# Designing a helical minibinder against HypA

## The target and its exposed helix

The target is HypA, a bacterial hydrogenase maturation factor that helps deliver nickel to hydrogenase enzymes.

Target sequence: MHETGIAAEILDIAEREAARRGAASIAAISIQVGDLSGVVAEALEFAFEALAAGTPAAGTRLNIQKIPVRARCPHCRSEVLPGHDLVLWCPDCGLPLDVIAGRELQVQSLELVEAQ

The site combines the N-terminal residues H2, E3 and T4 with a helix running through E42, A43, F46, A47, A50 and L51. Loops flank it: D35 to V40 on one side, and H84, D85, L86 and W89 on another. The surface is therefore mostly small and greasy, with one large aromatic ring, F46, and acidic residues at its edges.

The binder is a 93-residue minibinder built from helices.

Starting binder sequence: SGGINLSPAELKAEFLRIKKELIEEFEKRMGGAEEPTAEDVMYFMDYKFENVDQLGLTLPQAQQLKRSTLAELKKLFKKFKEEKKAKKAAKAQ

Folding the sequences together gives this model.
């Protein structure tokens, strides 16, 4: 999954919603991006700015909420904080962890500017 | 999985080697471009990271490589863009 394709989809969603509501423009788009989504937030921002240039969405703010990985051992029942390398194995028993957060990739909200 | 067990030092060296190669390839492409665009950076990143699993990196390592590479390419893109603009302006005089 490539950040360029995701940025194009976000832009399309936002433009369709703005059109449906008769908005003059889109001021901001808020999205959630989990650490396990495979999406690099900085790349998504860059791609969005490039695609929005020369369209009515130029200058739209893209607000990205990075969601850290949260995981739990199914045996030990405790929450395990993966290190910077995102190792998803329980350090005590060696079992795979259950991921409870960090896979998000979704538009959360749009901020629209009303037409006059 | 790659089936390769590299030490932390070996992984760091491999990471830096791959990044250097990507940056050099980008410089070569942009040196031939008359008017580089942000889309050129975007499509280069998409192409090179399309099959990131084949790089033998974990997901966090691949994300860090992409983030680090993009940061460098954005700097180079701005540099090439300014150089081409200055050269074009000088030639017009």

Two binder helices met the target. On helix 2, A38, V41 and M42 lay against the target's helix, while D46 and E50 sat near its N-terminus. On helix 3, P60 touched D85 and L86, Q63 and K66 reached V40, R67 paired with E42, L70 covered E42, A43 and F46, and K74 lay along F46. All structures and binding effects described here were computed, not measured in the laboratory.

## Helix 2 over the target's helix, and K74 over F46

The first variant combined E to Q at position 39, V to T at position 41 and M to F at position 42. It was predicted to weaken binding greatly, so the starting design remained the running best. M42 had filled a groove between T4, A47 and L51, V41 had touched F46, and E39 had only grazed A50. The model gave no reliable placement for the new side chains. A rigid ring may fit that groove less well than flexible methionine, but the three replacements cannot be separated.

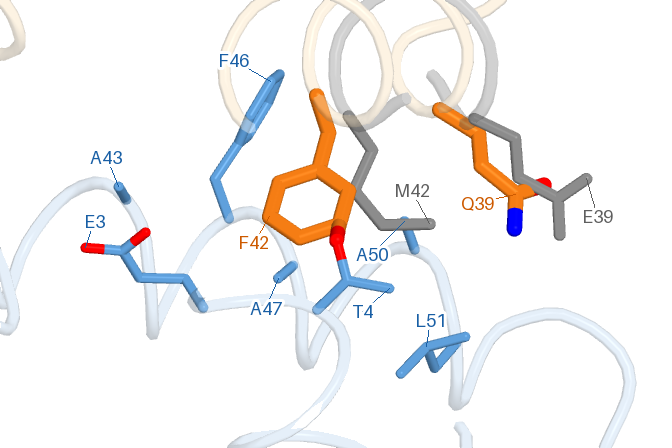
Close-up of M42F and E39Q, with the old side chains in gray, the new ones in orange and target residues including T4, F46, A47 and L51 in blue. In every panel, a dashed line is a polar contact in that particular model; the text counts only contacts that most of the models share.

The next variant changed K to Y at position 74, alone. Predicted affinity decreased greatly, and the replacement was dropped. K74 had lain along the target's F46; the tyrosine could not be placed with confidence. Stacking two aromatic rings might sound attractive, but the prediction gave it no support. A bulky, rigid ring may simply have suited this edge less well than a flexible, charged chain.

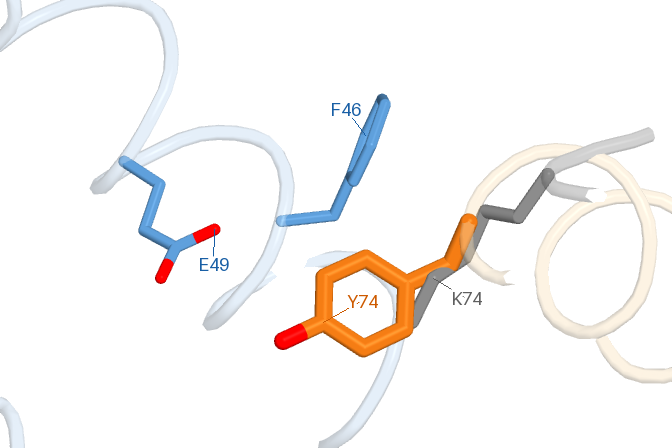
Close-up of K74Y, with the target's F46 and E49 drawn.

A further variant brought together A to I at position 38, K to H at position 66 and K to I at position 74. It was predicted to weaken binding by a large margin and was not carried forward. A38 had sat closely against F46 and A50, and K66 had formed a salt bridge with the target's E3. Histidine is shorter and mostly uncharged at neutral pH, so it would probably pair less well with E3. The pose was unreliable, however, and any of the three could be responsible.

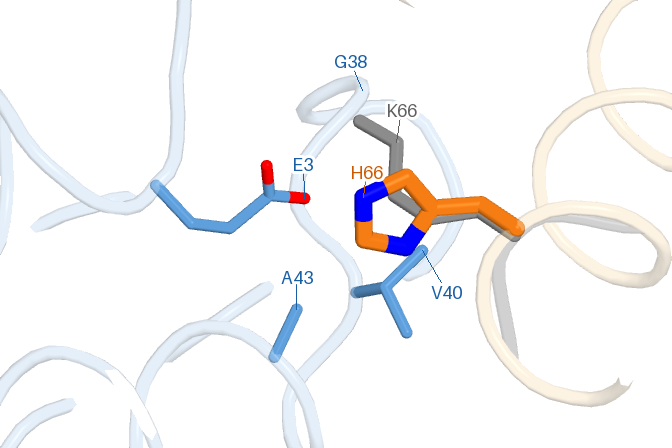
Close-up of K66H, laid onto the earlier design's pose, with the target's E3, G38, V40 and A43 drawn.

At position 42, a single replacement took M to Y. Predicted affinity decreased, plainly though not drastically, and the starting design stayed in place. The methionine's contacts with T4, A47 and L51 had no trustworthy counterpart in the new model. Tyrosine is bulkier and carries a polar hydroxyl, either of which could sit poorly among these mostly nonpolar neighbors.

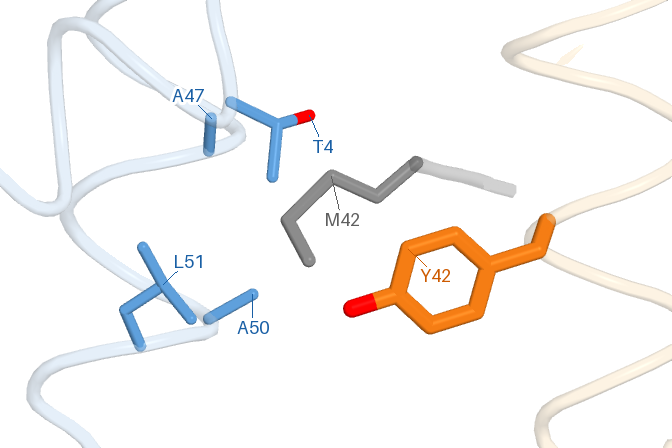
Close-up of M42Y, laid onto the earlier design's pose, with the target's T4, A47, A50 and L51 drawn.

## Around the target's N-terminus

This variant joined A to S at position 38, D to N at position 46 and P to A at position 60. It was predicted to strengthen binding, and it became the running best. D46 had hydrogen-bonded to T4 while lying near E3, which has the same negative charge. N46 kept the bond to T4 without that charge, a likely benefit. A60 still touched D85 and L86, while S38 made only marginal contact with A50. V41 and M45 gained contacts with the target's helix, though K66 and R67 lost some packing. The gain belongs to the set, not to any one replacement.

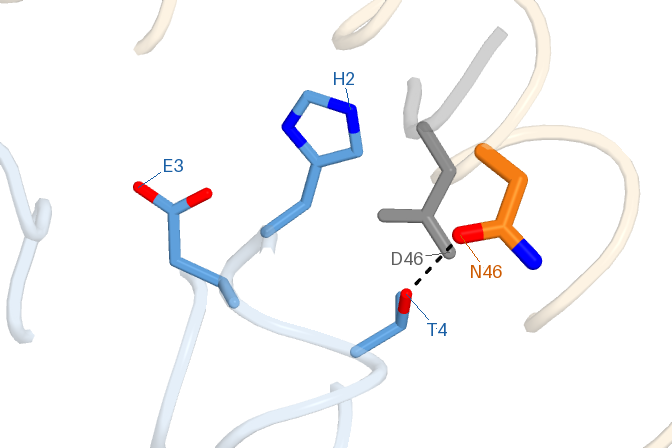
Close-up of D46N, with the target's H2, E3 and T4 drawn.

On this new background, M was changed to H at position 42. The variant was predicted to weaken binding, and the running best was unchanged. M42 had again been lodged against T4, A47 and L51, whereas H42 kept no lasting contact with the target. A polar imidazole probably gains little from this largely nonpolar groove.

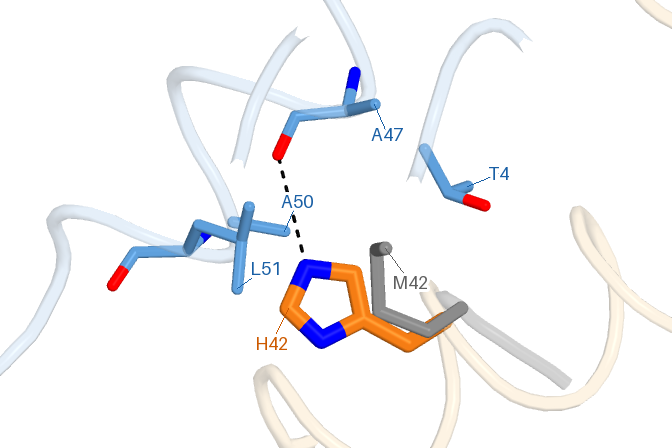
Close-up of M42H, with the target's T4, A47, A50 and L51 drawn.

## Helix 3 along V40, E42 and F46

Three replacements were made together: E to L at position 50, R to K at position 67 and F to Y at position 77. Predicted affinity decreased greatly, and none was retained. R67 had formed a salt bridge with the target's E42, while E50 and F77 had been peripheral, near H2 and F46. Lysine keeps the positive charge, so charge alone offers no explanation. With an uncertain pose and three changes, the cause remains open.

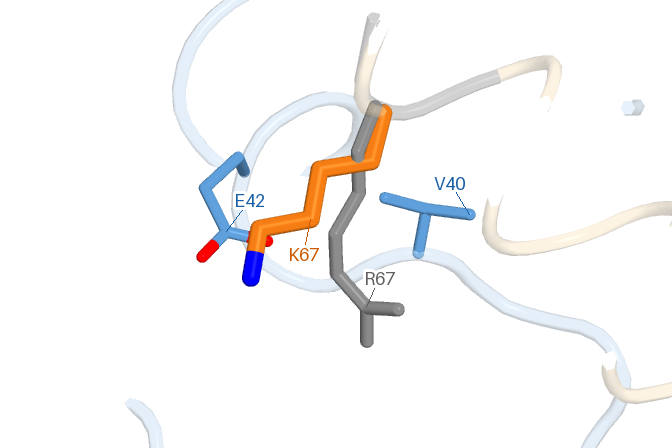
Close-up of R67K, with the target's V40 and E42 drawn.

Another combination put E in place of K at position 66, Q in place of L at position 70 and L in place of F at position 77. It was predicted to weaken binding greatly and was set aside. L70 had covered E42, A43 and F46, and K66 had touched V40. Glutamate brings a negative charge close to an acidic part of the target, and glutamine puts a polar group where leucine had been greasy. Both are plausible penalties, but the model was unsure of the pose and could not apportion them.

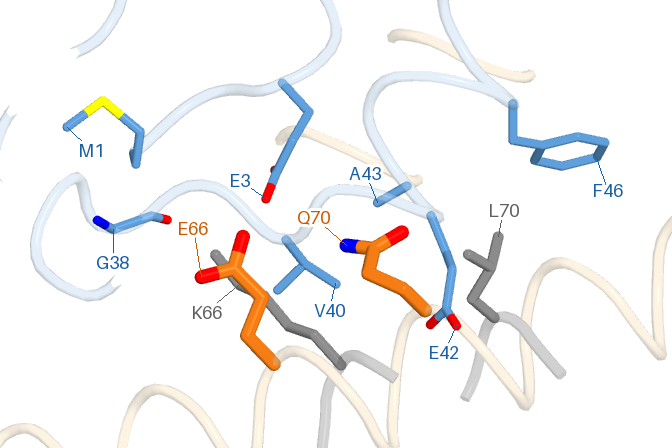
Close-up of L70Q and K66E, with target residues including E3, V40, E42, A43 and F46 drawn.

The same region was altered again with M to E at position 45, K to R at position 66 and L to N at position 70. Here too the predicted loss of affinity was large, and the running best stood. M45 had been buried against T4, A43, F46 and A47, beside the area covered by L70. Placing polar or charged groups at both positions probably undercut the nonpolar contact. The arginine's share cannot be judged, as no side chain was placed reliably.

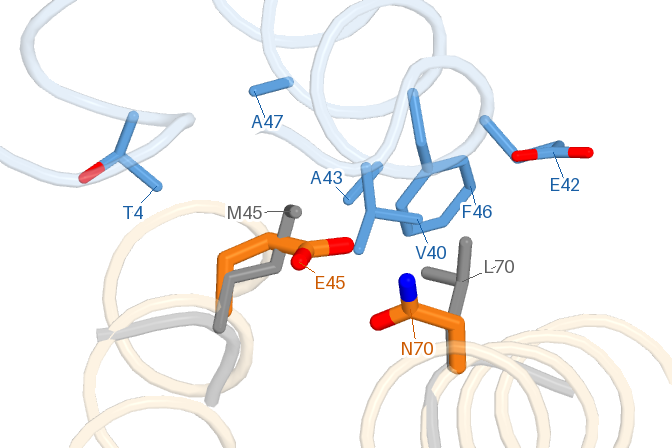
Close-up of M45E and L70N, laid onto the earlier design's pose, with target residues including T4, E42, A43, F46 and A47 drawn.

## Helix 1, M42 and K74

Position 12 lies on helix 1, away from the target, and there K was replaced by E. This variant was predicted to weaken binding greatly, and it was not adopted. Neither side chain had a steady contact with the target. Elsewhere, V41 lost A50 and M45 lost T4 and A43, while S38 gained F46 and R67 gained packing on E42. A slight shift of the binder could produce such a pattern, but the contacts do not show why a remote charge change would cause it.

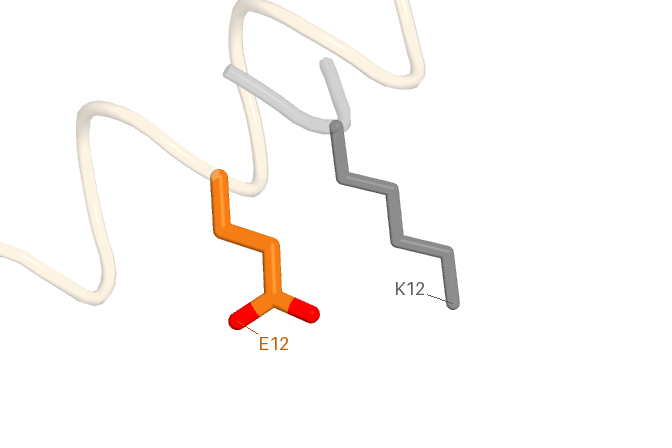
Close-up of K12E, where no target residue is close enough to be drawn.

Back in the groove, M was changed to E at position 42. Predicted affinity decreased, and M42 was retained. The glutamate still touched T4 but gave up A47 and L51, and neighboring M45 also lost A47. A negative charge is expected to be costly beside alanine and leucine.

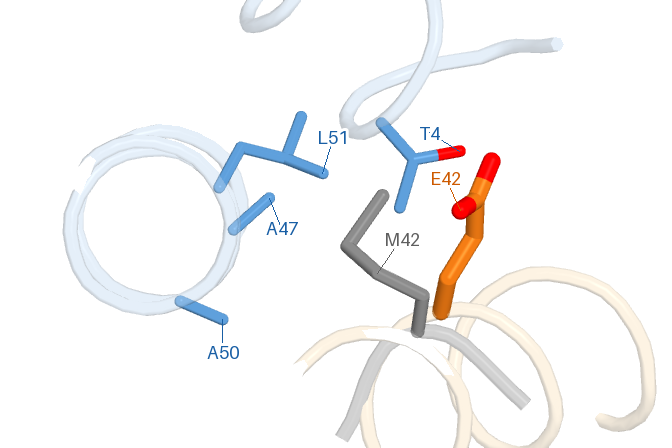
Close-up of M42E, with the target's T4, A47, A50 and L51 drawn.

A single replacement then took K to M at position 74. It was predicted to weaken binding greatly, leaving the running best as it was. Methionine is also long and flexible, yet the model found no dependable pose for it against F46. What it lacks is lysine's positive charge, which may matter at this edge.

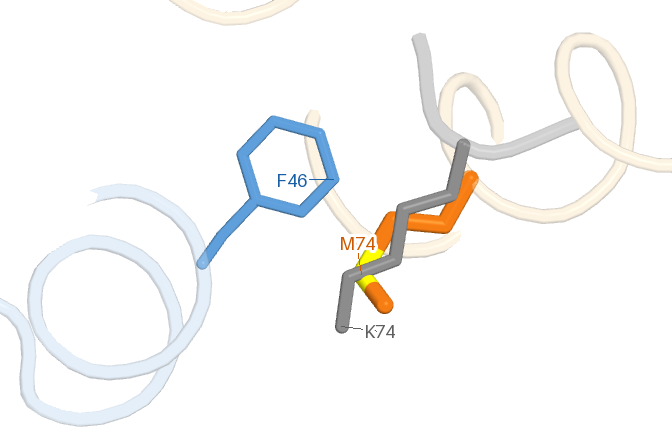
Close-up of K74M, with the target's F46 drawn.

## The D35 loop and the helix 2 core

At position 63 on helix 3, Q was replaced by A. The variant was predicted to strengthen binding and became the running best. Q63 had hydrogen-bonded to the backbone of the target's D35 and rested on V40; A63 only skimmed V40, and L59 lost its contact with L86. The gain therefore came despite fewer visible interactions. Perhaps holding a flexible polar side chain in place had cost more than its bond returned.

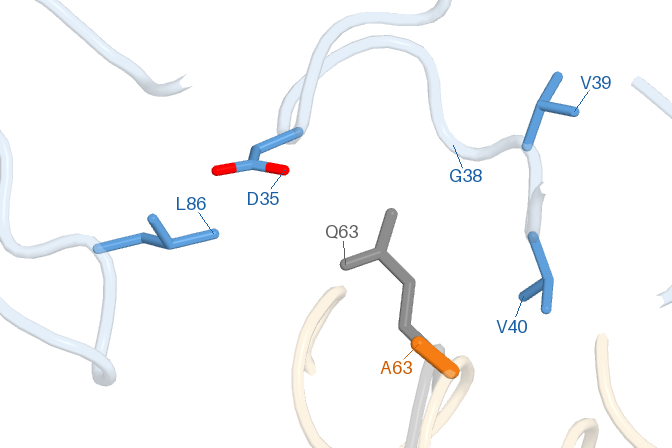
Close-up of Q63A, with the target's D35, G38, V39, V40 and L86 drawn.

The following variant carried N to S at position 5, M to L at position 45 and L to E at position 76. Predicted affinity increased, and all three were carried forward. Positions 5 and 76 did not steadily touch the target. L45 kept T4, F46 and A47 but no longer met A43, and K66 lost a salt bridge with E3. Leucine preserves the greasy character of position 45 in a more compact shape, which may have helped, though the bundle does not isolate it.

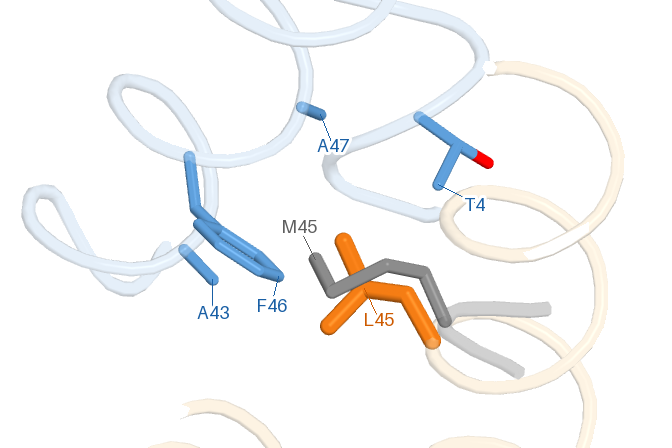
Close-up of M45L, with the target's T4, A43, F46 and A47 drawn.

Near the end of helix 3, F was changed to I at position 77. The variant was predicted to weaken binding and was not kept. I77 actually packed more firmly on F46 than the phenylalanine had. Meanwhile, S38 exchanged its packing on A50 for a hydrogen bond to that residue's backbone, and A60 lost D85. Better local contact evidently did not offset the rest, and the contacts leave the reason unclear.

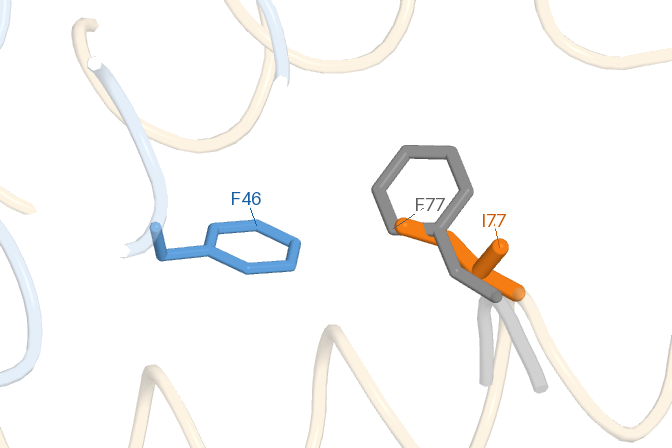
Close-up of F77I, with the target's F46 drawn.

## Helix 1 again, then both contact helices

K to E at position 12 was tested once more, now on the updated background. This time it was predicted to strengthen binding, and it became the running best. Position 12 still had no steady contact with the target; the one gain was M42 reaching A50. The same replacement had been predicted harmful earlier, so its effect appears to depend on the surrounding sequence, and the contacts do not explain the reversal.

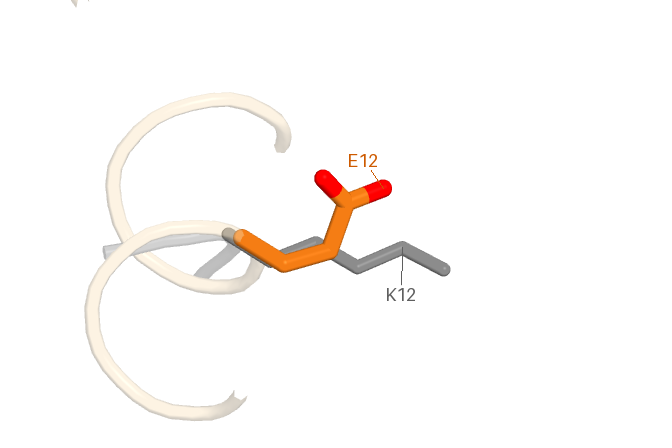
Close-up of K12E on the later background, where no target residue is close enough to be drawn.

One variant united L to A at position 45, F to Y at position 49 and R to A at position 67. It was predicted to weaken binding greatly, and the running best remained. L45 had packed on T4, F46 and A47, F49 on E3 and A43, and R67 on E42. Alanine is too short to replace much of what leucine or arginine had covered, which probably hurt. The pose was not reliable enough to divide the blame.

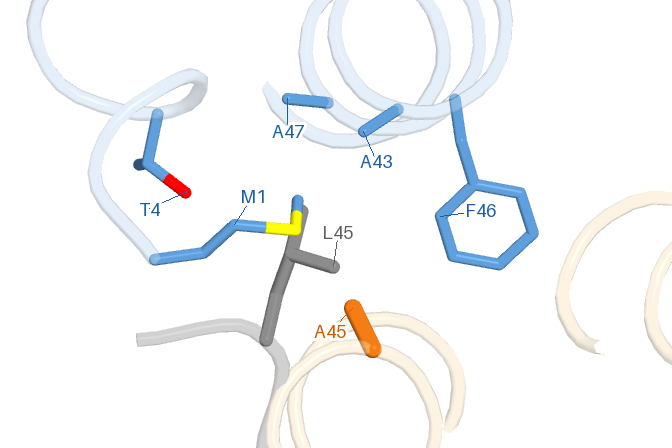
Close-up of L45A, with target residues including T4, A43, F46 and A47 drawn.

Helix 3 was next altered by A to R at position 63, L to F at position 73 and K to E at position 74. Predicted affinity decreased greatly, and none of the three was kept. On paper the contacts looked rich: R63 formed a salt bridge with D35 and a hydrogen bond to its backbone, F73 packed on F46, E74 still touched F46, and R67 paired with E42. Those additions did not translate into a predicted gain. Losing the positive charge at position 74 may have contributed, but the set cannot be untangled.

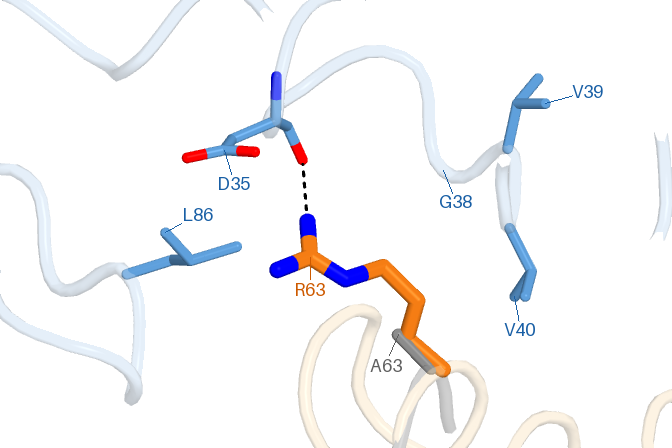
Close-up of A63R, with the target's D35, G38, V39, V40 and L86 drawn.

The last variant combined K to R at position 19, L to M at position 45 and S to V at position 68. It was predicted to weaken binding by a large margin, so the running best held. Positions 19 and 68 stayed clear of the target. M45 regained A43 while keeping T4, F46 and A47, and K66 recovered its salt bridge with E3. Since contacts were gained, they do not account for the loss.

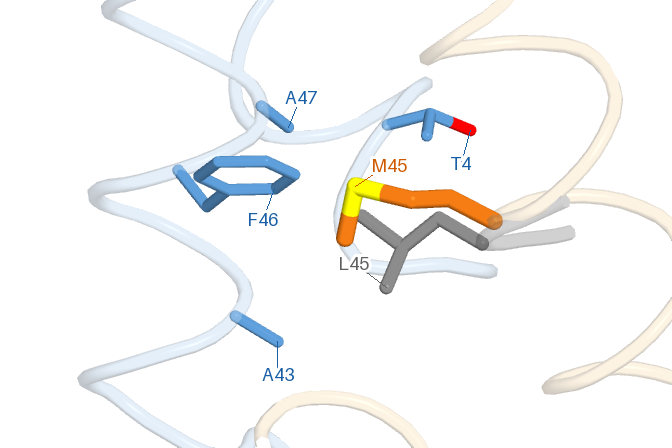
Close-up of L45M, with the target's T4, A43, F46 and A47 drawn.

## The final design and what this target wants

The overall best was the variant that introduced E12 on the later background. It differed from the start by N5S, K12E, A38S, M45L, D46N, P60A, Q63A and L76E, and its predicted affinity was far higher.

Final binder sequence: SGGISLSPAELEAEFLRIKKELIEEFEKRMGGAEEPTSEDVMYFLNYKFENVDQLGLTLAQAAQLKRSTLAELKKEFKKFKEEKKAKKAAKAQ

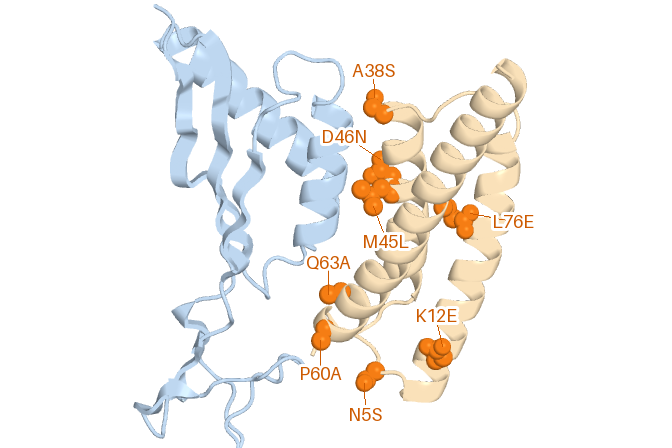
The whole final complex, with the target in pale blue, the binder in pale orange and the side chains that differ from the start as orange spheres.

The predictions favor a nonpolar center on helix 2. Position 42 has the clearest preference: methionine, long and flexible, suited the groove by T4, A47 and L51, while tyrosine, histidine and glutamate each lowered predicted affinity on their own. Position 45 seems to want a greasy side chain, with leucine in the best design, but every test there came in a bundle. At position 46, asparagine is a sensible choice near E3 because it keeps the bond to T4 without a negative charge, again with shared credit.

On helix 3, the predictions favor lysine at position 74, over F46. Tyrosine and methionine each failed to match it alone, and isoleucine and glutamate appeared only in losing sets. Leucine at position 70 and positively charged residues at 66 and 67, facing V40 and E42, are reasonable to keep, though no replacement there was tested by itself. Small alanine is favored over glutamine at position 63.

What to avoid, on these predictions, is polarity or a rigid ring in the M42 groove, and trading away K74. Nor should contacts be collected for their own sake: a lost hydrogen bond accompanied a predicted gain at position 63, and new salt bridges appeared in variants predicted to be much weaker. Positions far from the target also deserve testing on more than one background, as K12E showed.